# A minibinder against antibiotic biosynthesis monooxygenase

The target is a bacterial antibiotic biosynthesis monooxygenase.

Target sequence: MILRRWRGVIRTAEREAYRAYIAGTGGSDYTSTLGNLGWQMLFRDLGDGTSEVVTMSWWRSLDDIRAFAGADIAVARYYPEDDRFLLERPREVEHSEVADGSLFSG

Starting binder sequence: MSNEERMARIERRVREAAYTLVDVEHVLQERERESPGEAVEALIRRYEVIKAAYKEIVRKVRESDGSAEALAELERMLDELEAALAELVRRLQ

Backbone model:
């Protein structure tokens, strides 16, 4: 299992608009790609009117990620309106092998 | 060929179609940026129709019971998708 992690920065005031935009774009494409196991979007207030955004997506294999991201899976995938929101826009994303973990449970 | 082997083959065809769709999307985005107009917009509309059909196939693969009838339907849908995608690729060359 592979974790694909992307990080950007947005204006804090635009969190909900950005969340909705991503749900209809990258979120839709995650769930519509065979081999995607799930995804999450995380916000963290940076304290200066901006927020860190992280998307995490889990995949069965690198081949399945290629079906989402293209031949060079390290390159971040962007959608037409991303430039409206993003204050920091990385070229590349990180992939990690999931070595261990647990579900949220009591 | 067993139904299990047919499903594995279907999944490979779905993956290959996805690779092509991502490549096509990149080309269309670049052309729209460089030379916006009705011809590029028409190609984008064709791409969106094909992508919607692809998403329906993925949904059906996930919901499939693996029966011969379900696999035959998926194979028919993939035949149509692949033909439409090949034509779109040809128009981009």
């Amino acid at each position: 299992m592979i974790l694909r992690r992307w990080r950007g920065v947005i204006r804090t005031a635009e969190r909900e608009a950005y969340r909705a935009y991503i749900a209809g774009t990258g979120g839709s494409d995650y769930t519509s790609t065979l081999g995607n196991l799930g995804w999450q979007m995380l916000f963290r207030d940076l304290g200066d009117g901006t927020s860190e955004v992280v998307t995490m997506s889990w995949w069965r294999s690198l081949d399945d990620i290629r079906a989402f991201a293209g031949a060079d899976i390290a390159v971040a995938r962007y959608y037409p309106e991303d430039d409206r929101f993003l204050l920091e826009r990385p070229r590349e994303v990180e992939h990690s092998e999931v070595a261990d973990g647990s579900l949220f449970s009591g | 060929m067993s139904n299990e082997e047919r499903m594995a083959r279907i999944e490979r065809r779905v993956r290959e179609a996805a690779y092509t769709l991502v490549d096509v999307e990149h080309v269309l985005q670049e052309r729209e940026r460089e030379s916006p107009g009705e011809a590029v917009e028409a190609l984008i509309r064709r791409y969106e129709v094909i992508k919607a059909a692809y998403k329906e196939i993925v949904r059906k693969v996930r919901e499939s019971d693996g029966s011969a009838e379900a696999l035959a339907e998926l194979e028919r849908m993939l035949d149509e998708l692949e033909a439409a995608l090949a034509e779109l690729v040809r128009r981009l060359q």

All structures and effects on binding described here come from computation, and none has been measured.

## The first and second helices

Trial 1 makes two substitutions in the binder, V22R and K55R. V22, on the first helix, rests against target G70. K55, on the second, hydrogen-bonds to target S28, forms a salt bridge with target D29 and lies against target S32. The pair is a predicted loss for binding and is discarded.

R55 keeps the lysine's contacts and adds a hydrogen bond to target S32, but R22 lands against target R77. Binder R15 and V58 also lose their packing against target D63 and S32, respectively. Repulsion between R22 and the target arginine is a plausible cause, although either substitution could contribute.

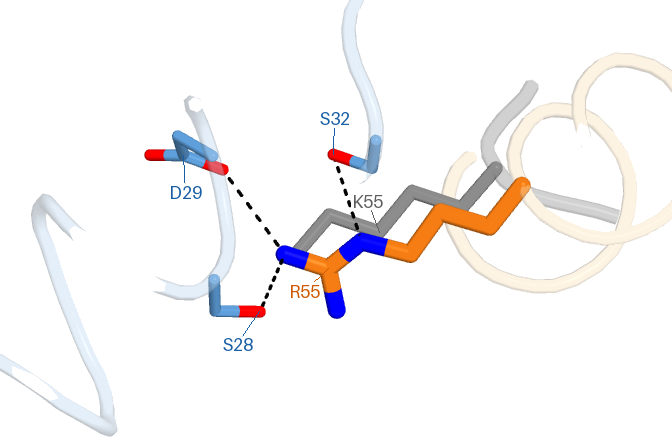
Binder K55R with target S28, D29 and S32, showing the old side chain in gray, the new one in orange and the target residues in blue. Dashes in these pictures mark polar contacts in a single prediction; the text counts only contacts that most of the models share.

Trial 2 tests Y19E on the first helix, where the tyrosine hydrogen-bonds to the backbone of target D63 and lies across target R66 and A67. In the model, Y19E renders the binder less sticky toward the target, so the tyrosine stays. The glutamate still touches target R66 and forms a salt bridge with it, but the backbone hydrogen bond and the A67 contact disappear, as does the packing of binder R15 against target D63. An ion pair apparently cannot replace a broad ring tipped with a hydrogen-bond donor.

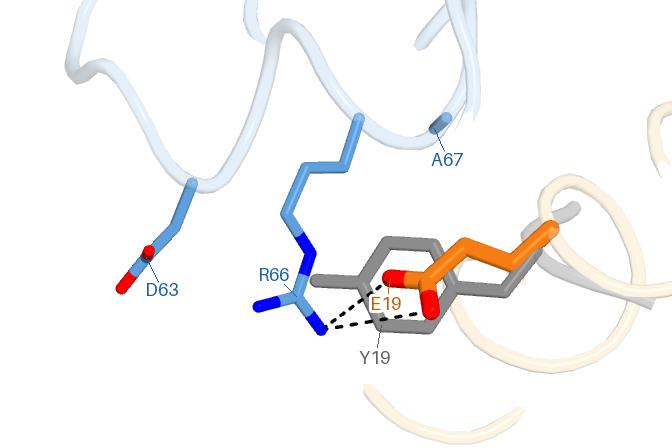
Binder Y19E with target D63, R66 and A67.

Trial 3 makes I44V at a second-helix position with no lasting contact with the target. The computed effect on binding is neutral, and I44 is retained. Valine makes no such contact either, so the interface probably has little use for the isoleucine's extra carbon.

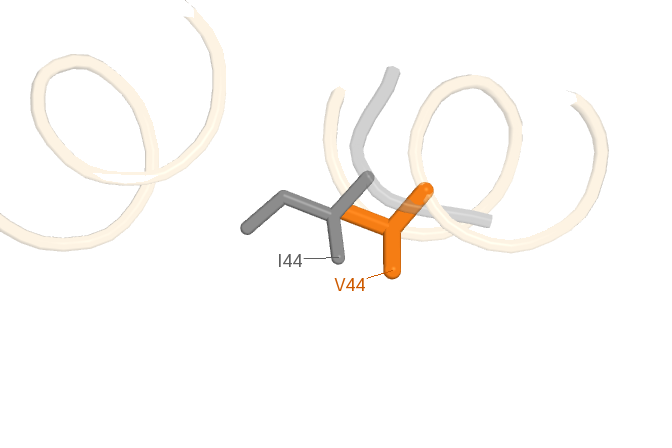
Binder I44V, with no target residue near enough to draw.

Trial 4 combines R15V and E25R on the first helix. R15 forms a salt bridge with target D64, leans on target D63 and sits near the like charge of target R60, while E25 pairs with target R77. The combination appears detrimental to predicted binding and is dropped. The variant cannot be placed on the target with confidence, so its contacts are unknown. Removing one partner of a salt bridge and reversing the charge of another could explain the result, but their shares cannot be separated.

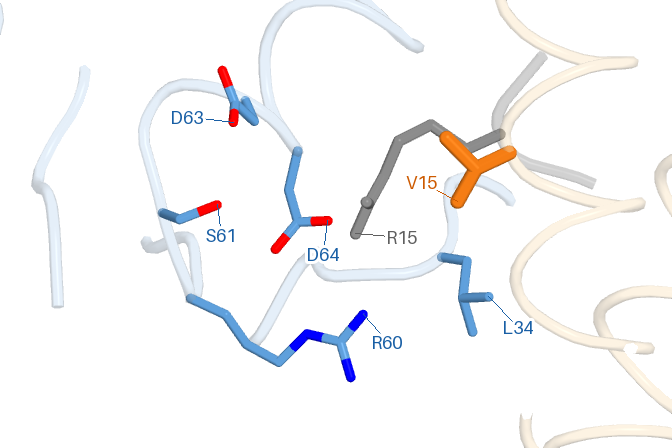
Binder R15V with target L34, R60, S61, D63 and D64.

## The helical framework and the patch around target D63

Trial 5 places A72S on the third helix, where the alanine has no steady partner on the target. The variant's modelled interaction keeps about the strength of the best design so far, which remains the starting sequence. The serine also finds no partner, which likely explains why its hydroxyl matters so little.

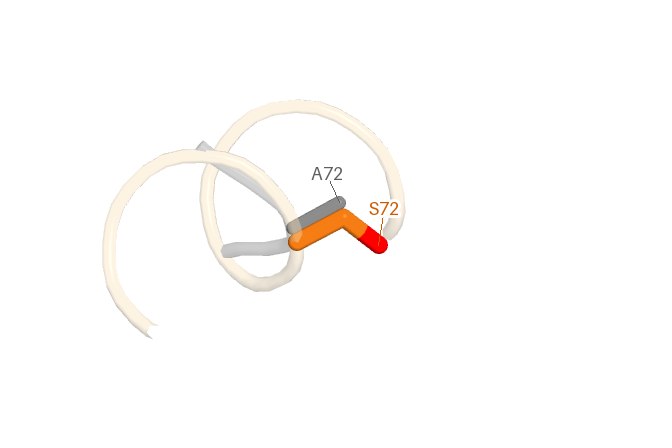
Binder A72S, with no target residue in drawing range.

Trial 6 makes V24A. The valine lies on the first helix but does not consistently touch the target. V24A is predicted to be binding-neutral and is not adopted. Alanine likewise stays out of the interface, suggesting that the branched side chain is dispensable here.

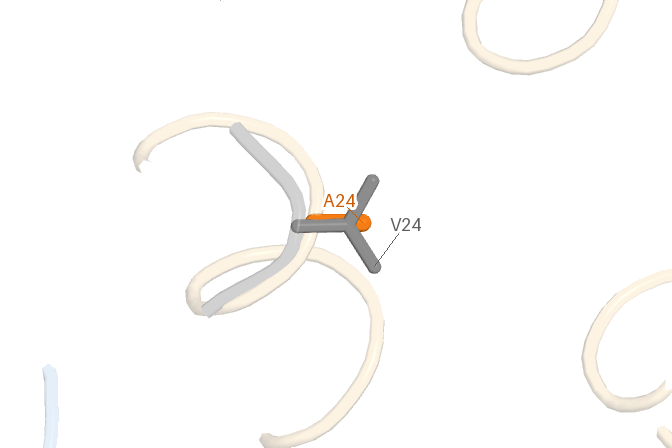
Binder V24A, with no target residue close enough to show.

Trial 7 introduces H26L and R31L on the first helix, replacing residues that have no lasting contact with the target. Together they render the binder stickier toward the target in the prediction, and both enter the best design so far. Neither leucine makes a steady contact, so the contacts do not explain the gain. Leucine favors helical structure and may stabilize this stretch, but that is an inference, and neither substitution can be credited alone.

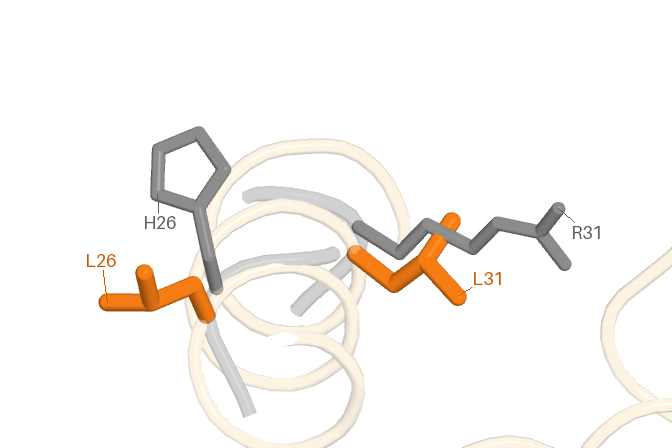
Binder H26L and R31L, with no target residue near enough to draw.

Trial 8 tests R15K. In the best design so far, this arginine pairs with target D64 and lies near target R60. The predicted effect on binding is detrimental, and R15 stays. The lysine forms salt bridges with both target D63 and D64, yet binder Y19 loses its hydrogen bond to the backbone of target D63. Positive charge alone seems insufficient: arginine's longer reach and flat guanidinium group may allow an arrangement that also suits the tyrosine one turn away.

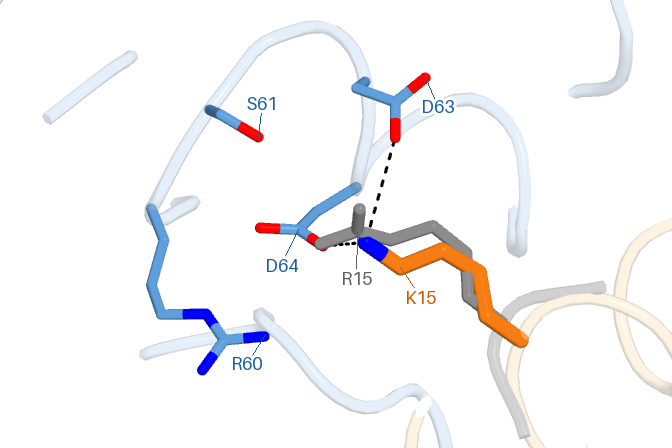
Binder R15K with target R60, S61, D63 and D64.

Trial 9 makes A52G on the second helix, where the alanine has no regular target partner. The substitution appears inconsequential for computed binding and is not carried forward. Glycine has no partner either. Elsewhere, binder Q29 gains a hydrogen bond to the backbone of target Y78, with no evident net benefit.

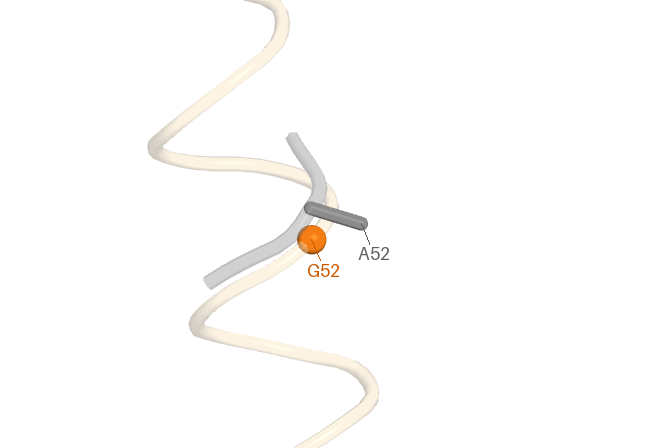
Binder A52G, with no target residue in drawing range.

## The surface spanning target A67, D29 and R77

Trial 10 pairs A18G with E41A. A18, on the first helix, sits against target A67, while E41, on the second, has no steady target contact. The variant's predicted interaction gains strength over the best design so far, and both substitutions are kept.

G18 only grazes target A67, and binder V22 now packs against that residue. A41 stays out of contact. Binder K55 loses its salt bridge with target D29, and binder V61 its contact with target L34. Removing the methyl group at position 18 may let the helix settle more favorably, despite glycine's usual cost to a helix, although E41A could also be responsible.

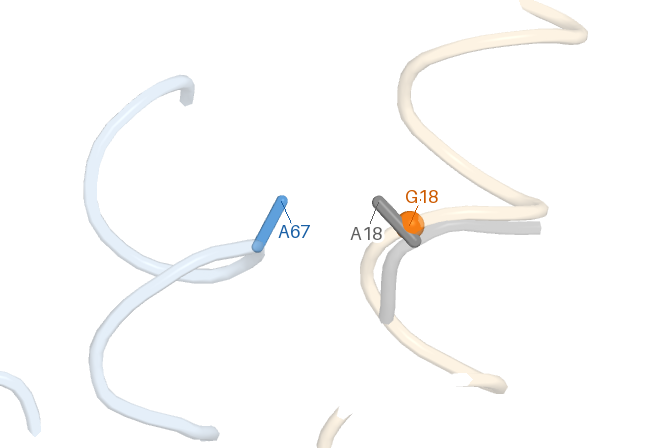
Binder A18G with target A67.

Trial 11 makes K51M and K55V on the second helix. K51 forms a salt bridge with target D29 and lies near target R77, while K55 hydrogen-bonds to target S28 and rests on target S32. The pair is a large predicted loss for binding, and both lysines stay. M51 merely brushes target D29, and V55 scarcely reaches target S32. This polar, acidic patch probably needs long side chains that offer charge or hydrogen bonds, though the cost of each substitution is unresolved.

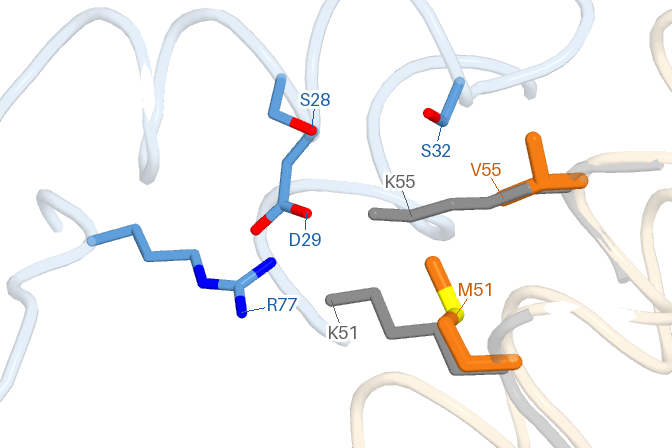
Binder K55V and K51M with target S28, D29, S32 and R77.

Trial 12 combines D23E and K51E. D23, on the first helix, lightly touches target G70 and A71, and K51 pairs with target D29 near target R77. In the model, the combination renders the binder far less sticky toward the target, and it is discarded.

E23 gains a hydrogen bond to the backbone of target A71, and binder K55 recovers its salt bridge with target D29, but E51 puts a negative charge beside that same aspartate. Both variants lacking K51 fare much worse, which suggests that its ion pair matters, although each carries a second substitution.

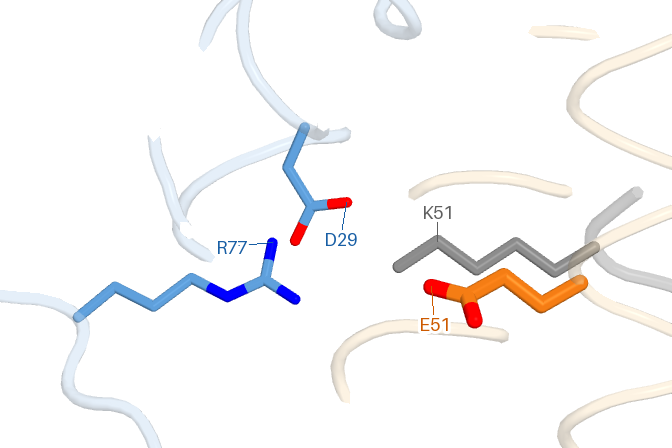
Binder K51E with target D29 and R77.

Trial 13 tests Q29E on the binder's first helix, where the glutamine skims target Y78 and P80. The computed effect on binding is detrimental, so Q29 is retained. The glutamate holds no steady contact with the target. Such light contacts explain little, but the change adds a charge and removes the amide's hydrogen-bond donor, and either might suit this target loop poorly.

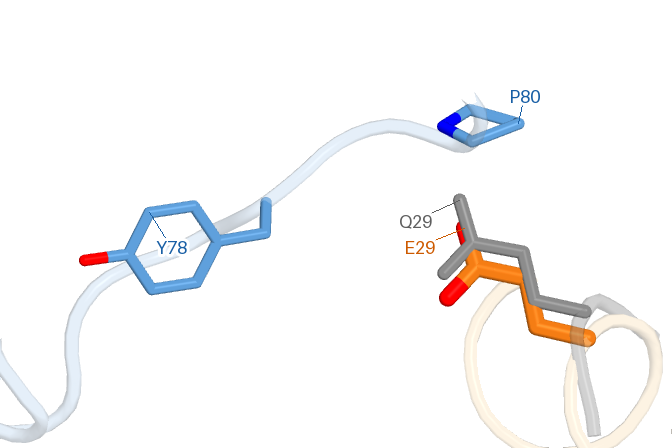
Binder Q29E with target Y78 and P80.

Trial 14 makes V14I and V22R on the first helix. V14 lies against target L34, and V22 against target A67 and G70. The pair appears detrimental to modelled binding and is dropped.

I14 keeps the contact with target L34, while R22 trades the valine's partners for target R77. Binder K55 regains its salt bridge with target D29, and binder E25 no longer lies close to that aspartate, but these shifts do not compensate. As in trial 1, the meeting of two arginines is a likely liability, though V22R is not tested alone.

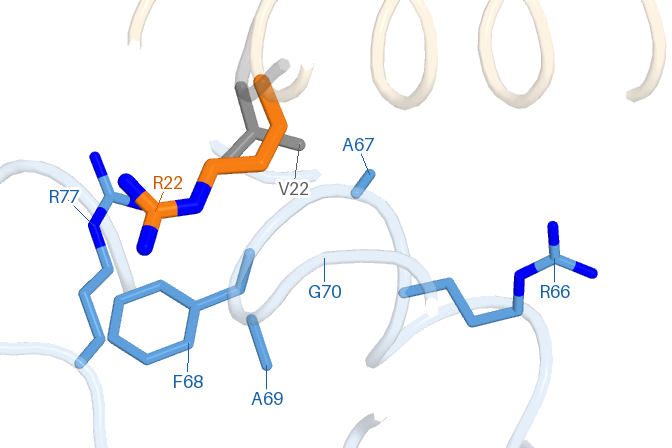
Binder V22R with target R66, A67, F68, A69, G70 and R77.

Trial 15 tests V22Y, replacing the same valine against target A67 and G70. The variant's predicted interaction loses a great deal of strength against the best design so far, and V22 stays. The tyrosine spreads over target F68, A69, G70 and R77 and hydrogen-bonds to the backbone of A69, but gives up target A67. More contacts need not mean a better fit. Arginine and tyrosine are both much larger than valine, so bulk here may disturb how the helix sits, whatever the charge.

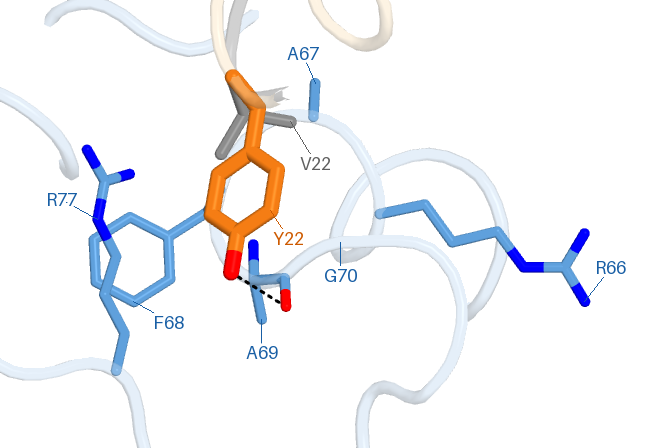
Binder V22Y with target R66, A67, F68, A69, G70 and R77.

## The charged contacts and their surroundings

Trial 16 combines R9A on the first helix with S35A in a binder loop. Neither original residue touches the target consistently. The pair is binding-neutral in the prediction and is not adopted. The alanines make no steady contact either, consistent with these positions having little part in recognition.

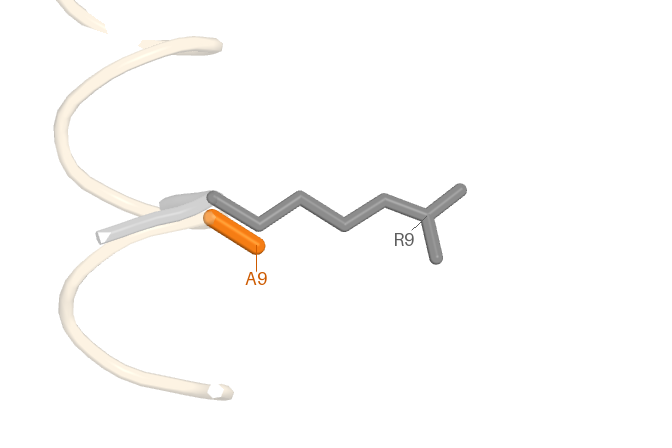
Binder R9A, with no target residue close enough to show.

Trial 17 makes E11D on the first helix. In the best design so far, E11 rests against target L34 and forms a salt bridge with target R60. E11D is predicted to render the binder stickier toward the target and is carried forward. The aspartate keeps the salt bridge and gives up the leucine contact. A shorter side chain has less freedom to lose on pairing, which may make the same ion pair less costly to form.

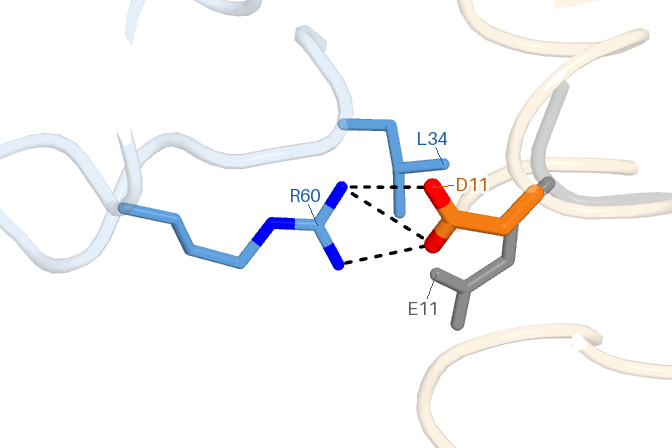
Binder E11D with target L34 and R60.

Trial 18 tests Y47H on the second helix, where the tyrosine has no lasting target contact. The computed effect on binding is favorable, and H47 joins the best design so far. The histidine has no lasting contact either, and binder V22 ceases to pack against target G70. These contacts do not account for the gain, which may be indirect.

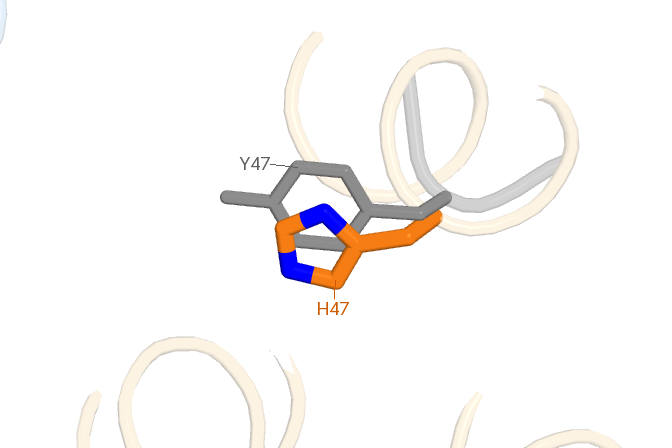
Binder Y47H, with no target residue near enough to draw.

Trial 19 combines G18A and E25K on the first helix. G18 just reaches target A67, while E25 pairs with target R77 and lies near the like charge of target D29. The combination appears detrimental to predicted binding and is discarded.

A18 again packs against target A67, and binder V22 shifts from there to target G70. K25 forms a salt bridge with target D29 in place of the one with R77. Binder L26 now touches target R77, binder K51 is no longer close to it, and binder D23 loses a salt bridge with target R66. The restored methyl group may undo the seating inferred in trial 10, or the exchange of ion pairs may be unfavorable.

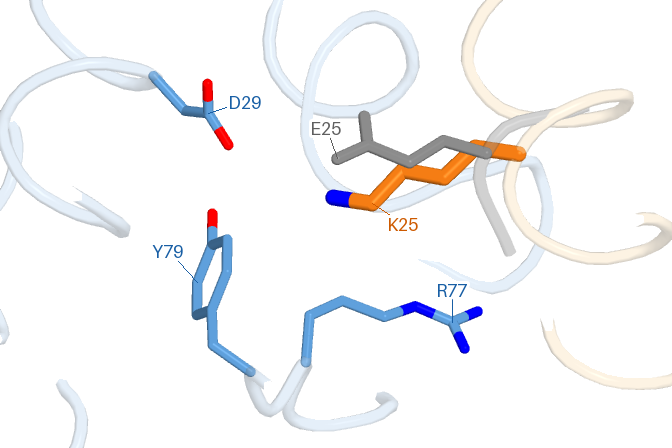
Binder E25K with target D29, R77 and Y79.

## The interface as a whole

The best design overall comes from trial 18 and carries E11D, A18G, H26L, R31L, E41A and Y47H. It is predicted to bind far better than the starting design, and its interface is modelled with confidence.

Final binder sequence: MSNEERMARIDRRVREAGYTLVDVELVLQELERESPGEAVAALIRRHEVIKAAYKEIVRKVRESDGSAEALAELERMLDELEAALAELVRRLQ

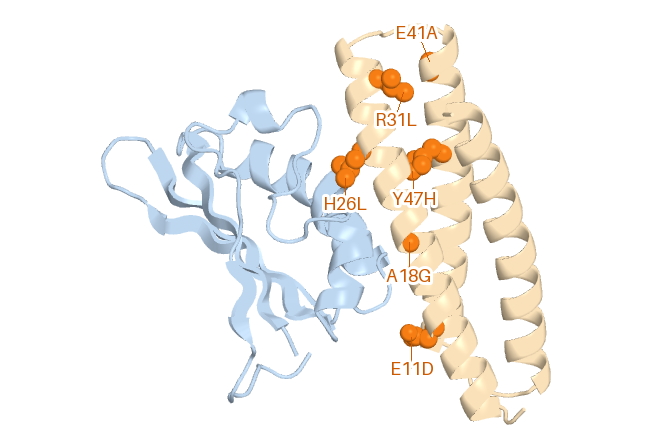
The whole final complex, with the target in pale blue, the binder in pale orange and the side chains that differ from the start as orange spheres.

On the binder's first helix, the predictions favor aspartate over glutamate at position 11 to pair with target R60, and arginine over lysine at 15 to pair with target D64. They favor tyrosine at 19, which covers target D63, R66 and A67 and hydrogen-bonds to the backbone of D63. Small residues suit the surface around target A67: valine at 22 and, less certainly, glycine at 18. Binder V14 meets target L34, while the acidic D23 and E25 pair with target R66 and R77, respectively.

On the second helix, the favored design keeps lysines at 51 and 55, facing target D29 and S32. Binder V58 and V61 give target L34 a nonpolar surface. Binder Y54 hydrogen-bonds to the backbone of that leucine, and binder R62 to the backbone of target T31, T33 and N36.

The predictions disfavor bulk at binder position 22 and glutamate at 19 or 29. With the caution due to paired substitutions, they also disfavor replacing both lysines with nonpolar residues and reversing the charge at 25 or 51. A new salt bridge or hydrogen bond often fails to pay for a disturbed fit, whereas positions without steady target contact, such as 47 and the pair 26 and 31, can still improve predicted binding.